# Designing a nanobody against S-adenosylmethionine tRNA ribosyltransferase

The target is S-adenosylmethionine tRNA ribosyltransferase from Xanthomonadales, possibly a single domain of it.

Target sequence: MSARTRECLLALLRDNRDAGICPSEAARELAGQLGTEWRDLMRPVRLVAAELAREGRLEIRQDGKRVDILDARGPLRLHYRGW

Starting nanobody, numbered sequentially along the chain: QVQLQESGGGLVQAGGSLRLSCAASGRTFSTLVLGWYRQAPGKERELVATILPRGRTIYADSVRGRFTIARDNAKNTVYLQMNSLNPEDTAVYYCNADEMLYDDDNWDTYWGQGTQVTVSS

A model of the two together, with the target as the first chain:
């Protein structure tokens, strides 16, 4: 499950380099693949996003500024940092 | 706050096509995540297609390549073009709108009343 979530998230980030994505966009994409409810996928997606951020593969932005996941409040964008 | 009205359902022969429409009223249409779900008798409601505010589309595997979701922000309308229909597509189709409130964990969800699609063999 986490490997599929990771692959989905990385693919979306690569395809949306300029605007980034919200976590719910990844959850909705993964839900379409698995045939499940996207809300149930939000926690897995957030955990994998945090993992990828620690690895330097994405950064988390709020109002266009980079933020730490622990300090963030309100809407977030995930942006690709992988190479 | 968001009201949704579906139209375009009906009876169609296998292999045929049908276009569903859903008119939305209320809040800012262009920021909504819009979609179509379906529910066959005795089954759970399942995702058919979603279109994000920026236009990215998401499809269930069972309809990919046959169905197309599109939005017309000028008309506050979302469409589902259904091609190559088969009897397994028979269901009530529901229009859906999700509105983000505070953040990705806080959404209001709105549903239409549903429109019946019946595909005969």
């Amino acid at each position: 499950m986490s490997a599929r979530t990771r692959e989905c998230l990385l693919a979306l980030l690569r395809d949306n380099r300029d605007a980034g994505i919200c976590p719910s966009e990844a959850a909705r994409e993964l839900a379409g693949q698995l045939g499940t409810e996207w809300r149930d996928l939000m926690r897995p997606v957030r955990l994998v996003a945090a993992e990828l951020a620690r690895e330097g593969r994405l950064e988390i932005r709020q109002d266009g500024k980079r933020v730490d996941i622990l300090d963030a409040r309100g809407p977030l964008r995930l942006h690709y940092r992988g190479w | 706050q968001v009201q949704l009205q579906e139209s375009g359902g009906g009876l169609v022969q296998a292999g045929g096509s049908l276009r569903l429409s859903c008119a939305a009223s209320g809040r800012t249409f262009s920021t909504l995540v819009l979609g179509w779900y379906r529910q066959a008798p005795g089954k759970e409601r399942e995702l058919v297609a979603t279109i994000l505010p920026r236009g990215r589309t998401i499809y269930a595997d069972s309809v990919r390549g046959r169905f197309t979701i599109a939005r017309d922000n000028a008309k506050n309308t979302v469409y589902l073009q259904m091609n190559s229909l088969n009897p397994e597509d028979t269901a009530v189709y529901y229009c859906n709108a999700d509105e983000m409130l505070y953040d990705d964990d806080n959404w209001d969800t709105y549903w239409g009343q549903g429109t019946q699609v019946t595909v005969s063999s």

All structures and outcomes here are computed predictions, not laboratory measurements.

## Step 1

Does mutating the nanobody's aspartate 98 to lysine and tryptophan 107 to leucine make it bind more tightly or more loosely?

Prediction: Far more loosely, so the starting design remains the incumbent.

Asp98 forms a salt bridge with target Arg28, and Trp107 rests against target Ser24 and Trp38. The variant cannot be placed reliably, perhaps because lysine repels that arginine and leucine covers less surface.

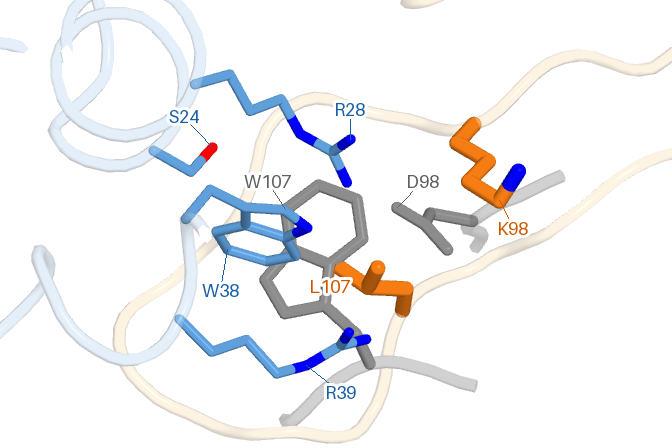
Tryptophan 107 to leucine and aspartate 98 to lysine, old side chains gray and new orange, with target Ser24, Arg28, Trp38 and Arg39 blue. The close-ups each come from a single predicted structure, whose polar contacts are dashed; a bond that most other predictions lack is treated as absent in the text.

## Step 2

Is isoleucine 58 to valine, with aspartate 104 to asparagine, positive, negative or null for affinity?

Prediction: Strongly negative, most likely. The incumbent stays.

Ile58 contacts target Arg28 and Glu29, while Asp104 hydrogen-bonds to target Ser24. No dependable arrangement emerges for the variant, so neither mutation can be singled out.

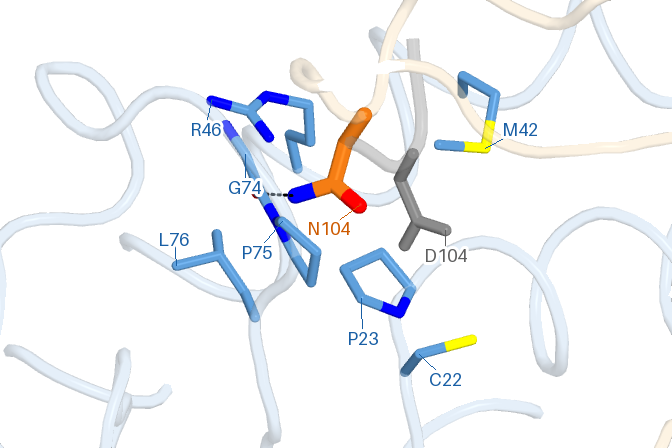
Aspartate 104 to asparagine, with target Cys22, Pro23, Met42 and Leu76.

## Step 3

Does tryptophan 107 to tyrosine, with threonine 109 to tryptophan, improve on the incumbent?

Prediction: No, modelled binding declines sharply, and both are dropped.

The variant's placement is uncertain. Tyrosine may cover target Ser24 and Trp38 less fully than Trp107, and a bulky ring replaces the threonine that hydrogen-bonds to target Arg39.

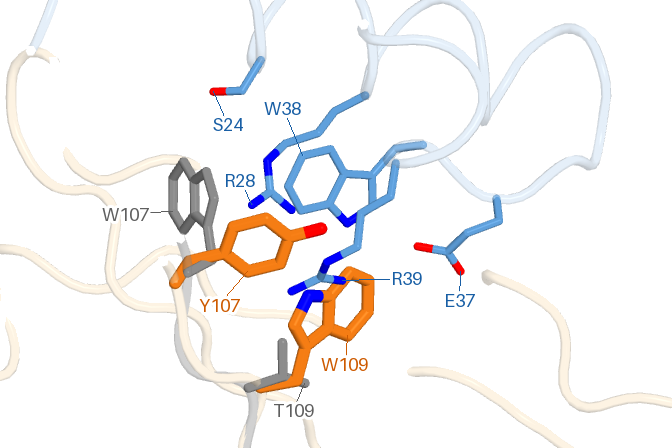
Tryptophan 107 to tyrosine and threonine 109 to tryptophan, overlaid on the earlier pose, with target Ser24, Trp38 and Arg39.

## Step 4

Is tyrosine 59 to leucine, with aspartate 98 to glutamine, a gain, a loss or neutral?

Prediction: A loss in computed binding. Neither is kept.

Gln98 hydrogen-bonds to target Arg28 but gives up the salt bridge and packing, probably the larger cost. Binder position 59 loses only a glancing contact with target Gly32.

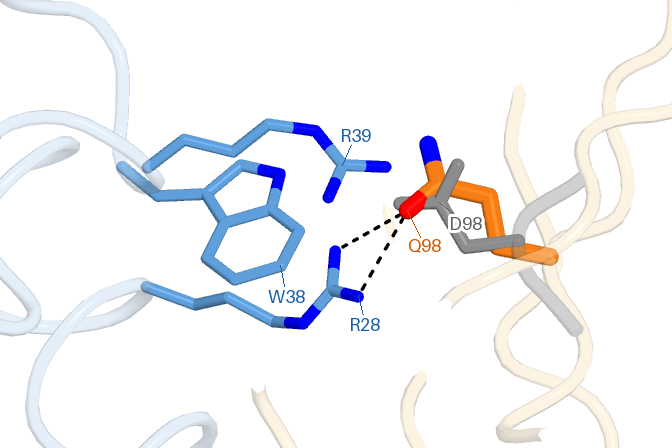
Aspartate 98 to glutamine, with target Arg28, Trp38 and Arg39.

## Step 5

Does leucine 52 to isoleucine, with aspartate 104 to asparagine, compromise recognition?

Prediction: No, predicted recognition improves, and this variant becomes the incumbent.

Ile52 lies against target Glu25, as leucine does. Asn104 trades the hydrogen bonds to target Ser24 for one to the target's Leu76 backbone, settling against Pro23, Pro75 and Leu76. Its amide can donate a hydrogen bond, which may suit this loop. Binder Arg56 also gains a salt bridge to target Glu25. Step 2 includes the same asparagine, so the accompanying mutation evidently matters.

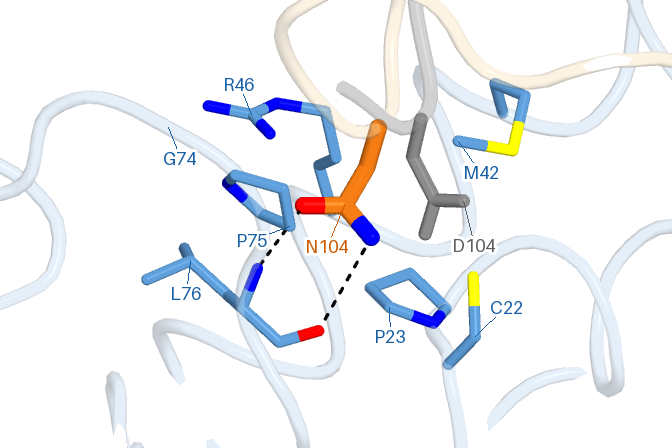
Aspartate 104 to asparagine, with target Pro23, Pro75 and Leu76.

## Step 6

Is threonine 50 to aspartate, with tyrosine 102 to leucine, tolerated without loss of affinity?

Prediction: No, expected affinity falls steeply. The incumbent stands.

Thr50 only grazes target Arg28, and Tyr102 brushes target Gly74 and Pro75. These light contacts do not explain why the variant lacks a reliable fit.

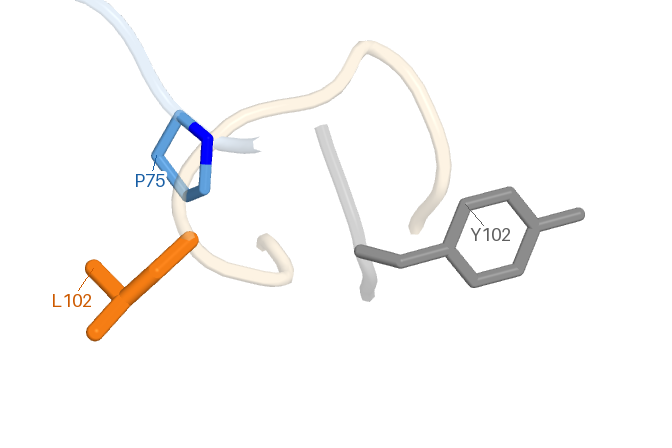
Tyrosine 102 to leucine, overlaid on the earlier pose, with target Pro75.

## Step 7

With threonine 31 to glutamate and valine 33 to tyrosine, is binding tighter or looser?

Prediction: Tighter in the model, and both are carried forward.

Tyr33 keeps valine's contact with target Arg28, and aromatic rings pair well with arginine's flat, charged end. Binder position 31 makes no lasting contact either way, so tyrosine is the likelier contributor, though it is not tested alone.

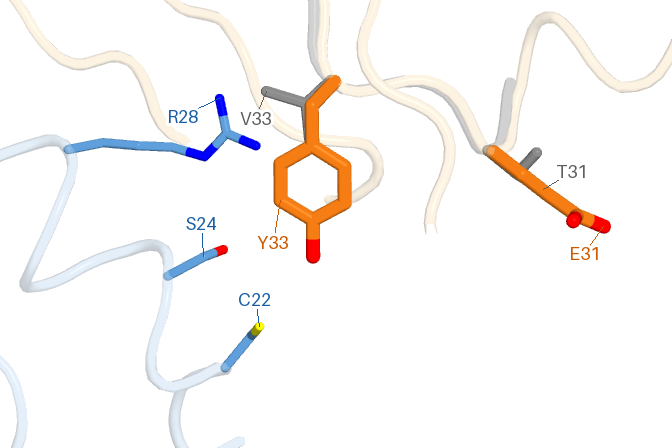
Valine 33 to tyrosine and threonine 31 to glutamate, with target Cys22, Ser24 and Arg28.

## Step 8

How would you rate aspartate 105 to phenylalanine, with threonine 109 to serine: positive, negative or null?

Prediction: Positive, most likely. Both join the incumbent.

Phe105 exchanges a salt bridge with target Arg46 for packing against target Pro23, Met42 and Arg46, suggesting that this patch welcomes nonpolar surface. Ser109 preserves the hydrogen bond to target Arg39. In the nanobody framework, Tyr37 and Arg45 gain contact with target Glu37.

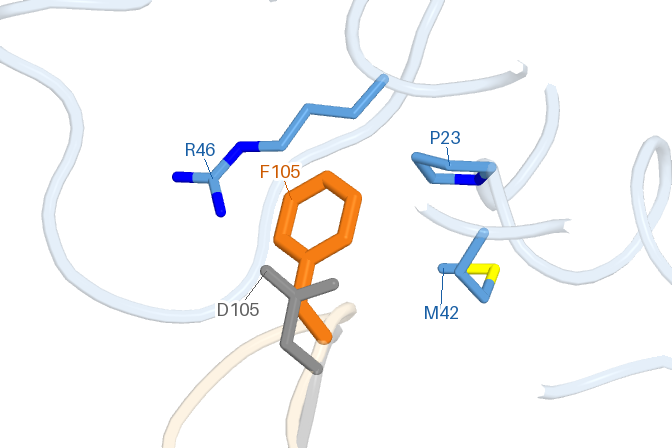
Aspartate 105 to phenylalanine, with target Pro23, Met42 and Arg46.

## Step 9

Does arginine 56 to glycine, with aspartate 103 to alanine, improve binding?

Prediction: No, computed binding declines greatly. Both are discarded.

Arg56 forms a salt bridge with target Glu25, and Asp103 sits against target Gly74. Glycine cannot supply that charge and may loosen the loop, which could explain why no convincing complex emerges.

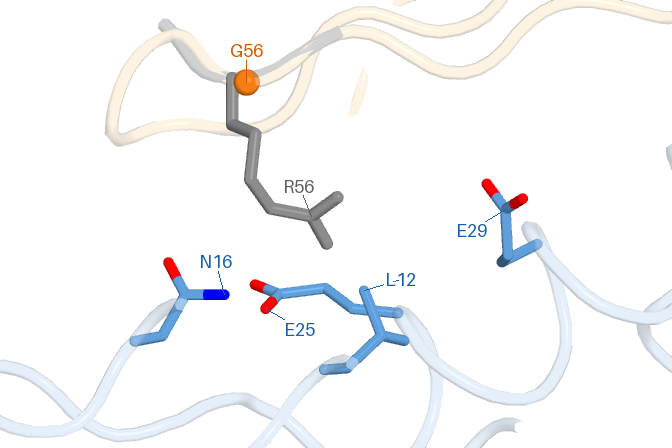
Arginine 56 to glycine, with target Leu12, Asn16, Glu25 and Glu29.

## Step 10

Would you label threonine 50 to glutamine, with aspartate 98 to tyrosine, a gain, a loss or neutral?

Prediction: A large loss, leaving the incumbent in place.

In the incumbent, Thr50 leans on target Arg28, while Asp98 pairs with that arginine and hydrogen-bonds to target Trp38. The variant has no trustworthy placement, but lost charge is again a plausible cause, perhaps with crowding.

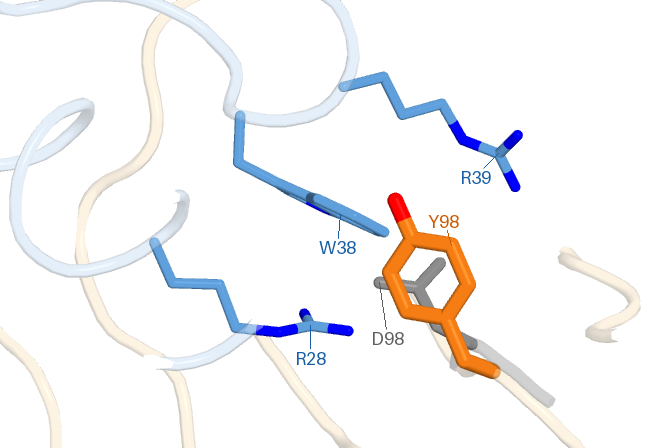
Aspartate 98 to tyrosine, overlaid on the earlier pose, with target Arg28, Trp38 and Arg39.

## Step 11

Does isoleucine 52 to leucine, with aspartate 108 to glutamate, compromise recognition?

Prediction: Yes, modelled recognition suffers. Neither is adopted.

Leu52 still meets target Glu25, and Glu108, like aspartate, skims target Arg39. Framework packing against target Gly35 and Glu37 disappears, for reasons the local contacts do not reveal.

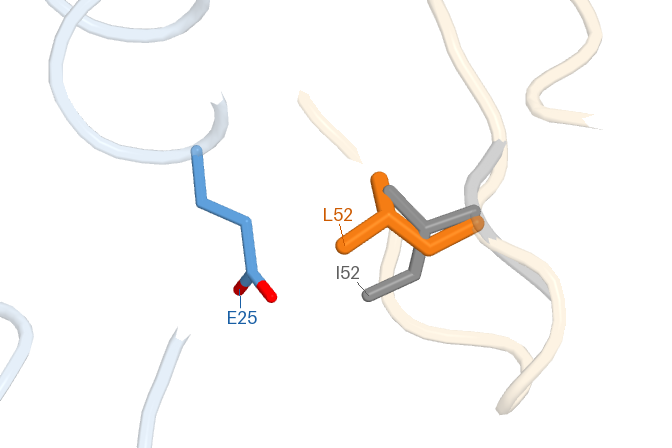
Isoleucine 52 to leucine, with target Glu25.

## Step 12

Is tyrosine 33 to valine, with isoleucine 52 to valine, tolerated?

Prediction: No, much predicted affinity is lost. The incumbent holds.

Tyr33 covers target Arg28, and Ile52 covers target Glu25. Shrinking both may leave that helix poorly packed, although the variant's position is too uncertain to tell.

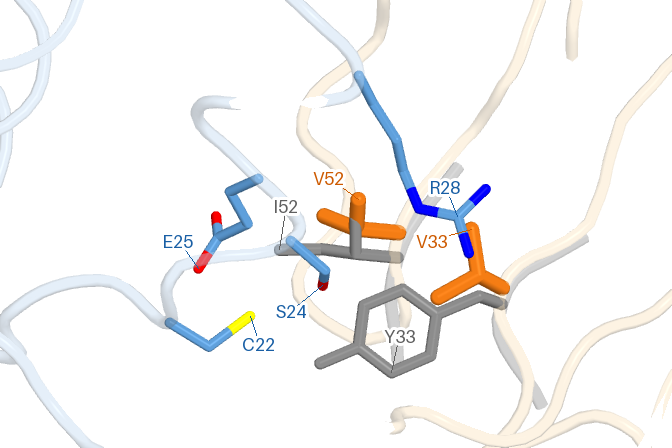
Tyrosine 33 to valine and isoleucine 52 to valine, with target Glu25 and Arg28.

## Step 13

With aspartate 103 to glycine and aspartate 108 to asparagine, does the nanobody bind more tightly or more loosely?

Prediction: Much more loosely in the model, so both are set aside.

Gly103 retains only a trace of the contact with target Gly74, and Asn108 loses a faint one with target Arg39. Binder Tyr37 and Arg45 also lose their hold on target Glu37. Added flexibility or altered charge may shift the nanobody.

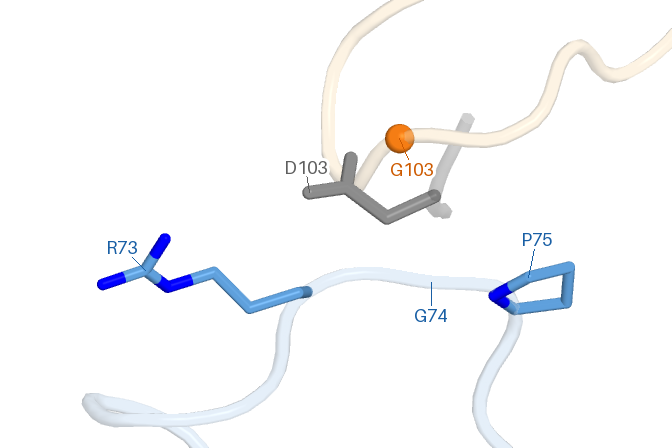
Aspartate 103 to glycine, with target Arg73, Gly74 and Pro75.

## Step 14

Is asparagine 104 to methionine, with tryptophan 107 to threonine, positive, negative or null?

Prediction: Strongly negative, most likely. The incumbent is unchanged.

No dependable complex is modelled. Methionine lacks the amide that presumably links Asn104 to the target's Leu76 backbone, and threonine is probably too small to span target Cys22, Ser24 and Trp38 as Trp107 does.

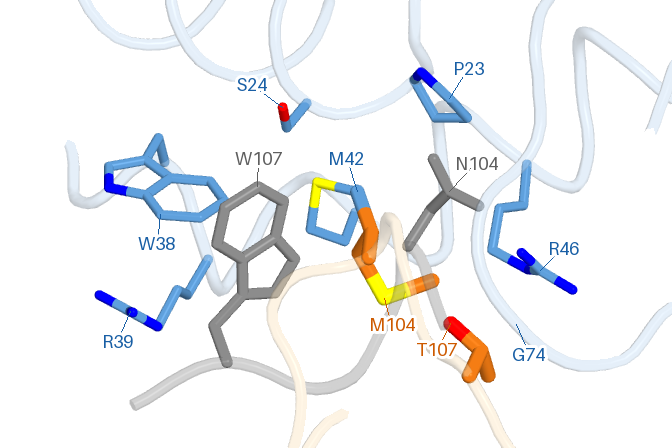
Asparagine 104 to methionine and tryptophan 107 to threonine, with target Pro23, Ser24 and Trp38.

## Step 15

Does phenylalanine 105 to alanine, with tryptophan 107 to threonine, improve binding?

Prediction: No, expected binding drops markedly. Neither is retained.

Two rings disappear, one from target Pro23, Met42 and Arg46, the other from target Cys22, Ser24 and Trp38. The lost packing probably explains why the variant finds no clear fit.

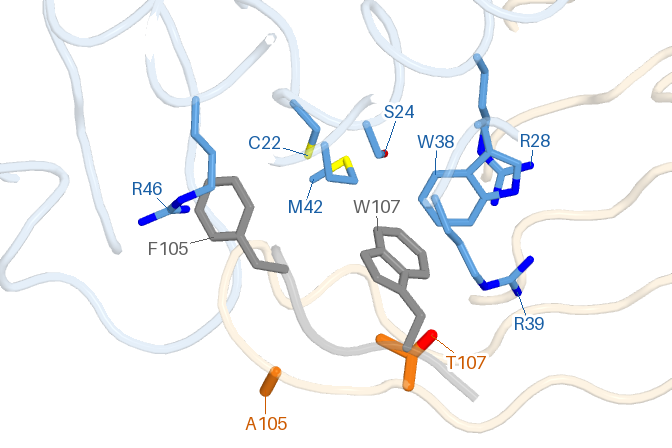
Tryptophan 107 to threonine and phenylalanine 105 to alanine, with target Ser24, Trp38, Met42 and Arg46.

## Step 16

Is isoleucine 52 to proline, with arginine 56 to lysine, a gain, a loss or neutral?

Prediction: A large loss in computed binding. The incumbent remains.

Both positions let go of target Glu25. Pro52 makes no stable contact, Lys56 merely brushes target Asp15, and framework contacts with target Glu37 vanish. Proline may distort the loop, and lysine may not match arginine's reach.

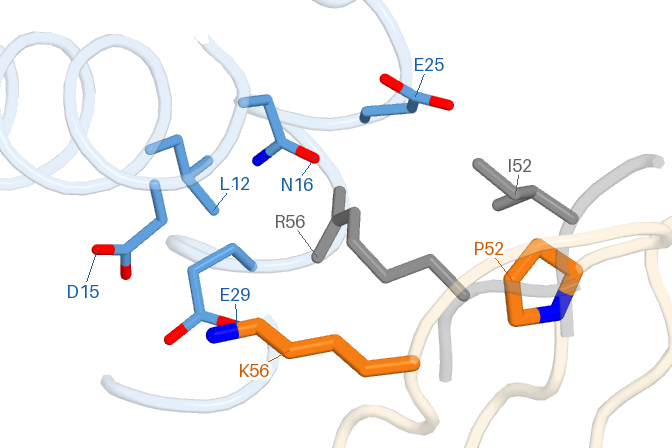
Arginine 56 to lysine and isoleucine 52 to proline, with target Asp15, Glu25 and Glu29.

## What this target wants from a binder

The best design comes from step 8 and is predicted to bind far better than the start. Its new residues are Glu31, Tyr33, Ile52, Asn104, Phe105 and Ser109.

Final sequence: QVQLQESGGGLVQAGGSLRLSCAASGRTFSELYLGWYRQAPGKERELVATIIPRGRTIYADSVRGRFTIARDNAKNTVYLQMNSLNPEDTAVYYCNADEMLYDNFNWDSYWGQGTQVTVSS

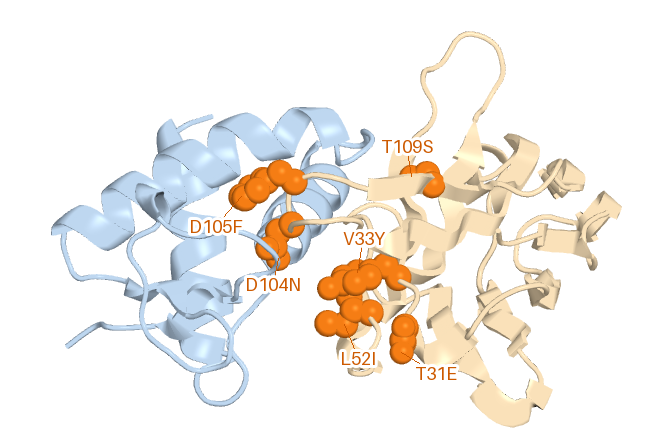
The final complex, target pale blue and nanobody pale orange, with side chains that differ from the start as orange spheres.

Every step pairs two mutations, so preferences at single positions are inferences. Along the target helix bearing Glu25 and Arg28, the predictions favor complementary charges surrounded by packing: binder Arg56 and Ile52 for the glutamate, and binder Asp98 and aromatic Tyr33 for the arginine, with Thr50 and Ile58 alongside.

In the nanobody's CDR3 loop, they favor an amide at 104 for the target's Leu76 backbone, a nonpolar ring at 105 near target Met42, tryptophan at 107 against target Ser24 and Trp38, and a small hydroxyl side chain at 109 for target Arg39. They also favor keeping framework Tyr37 and Arg45 against target Glu37.

The predictions argue against removing the binder's negative charge at 98, shrinking its rings at 33, 105 or 107, or introducing proline at 52 or glycine at 56 or 103.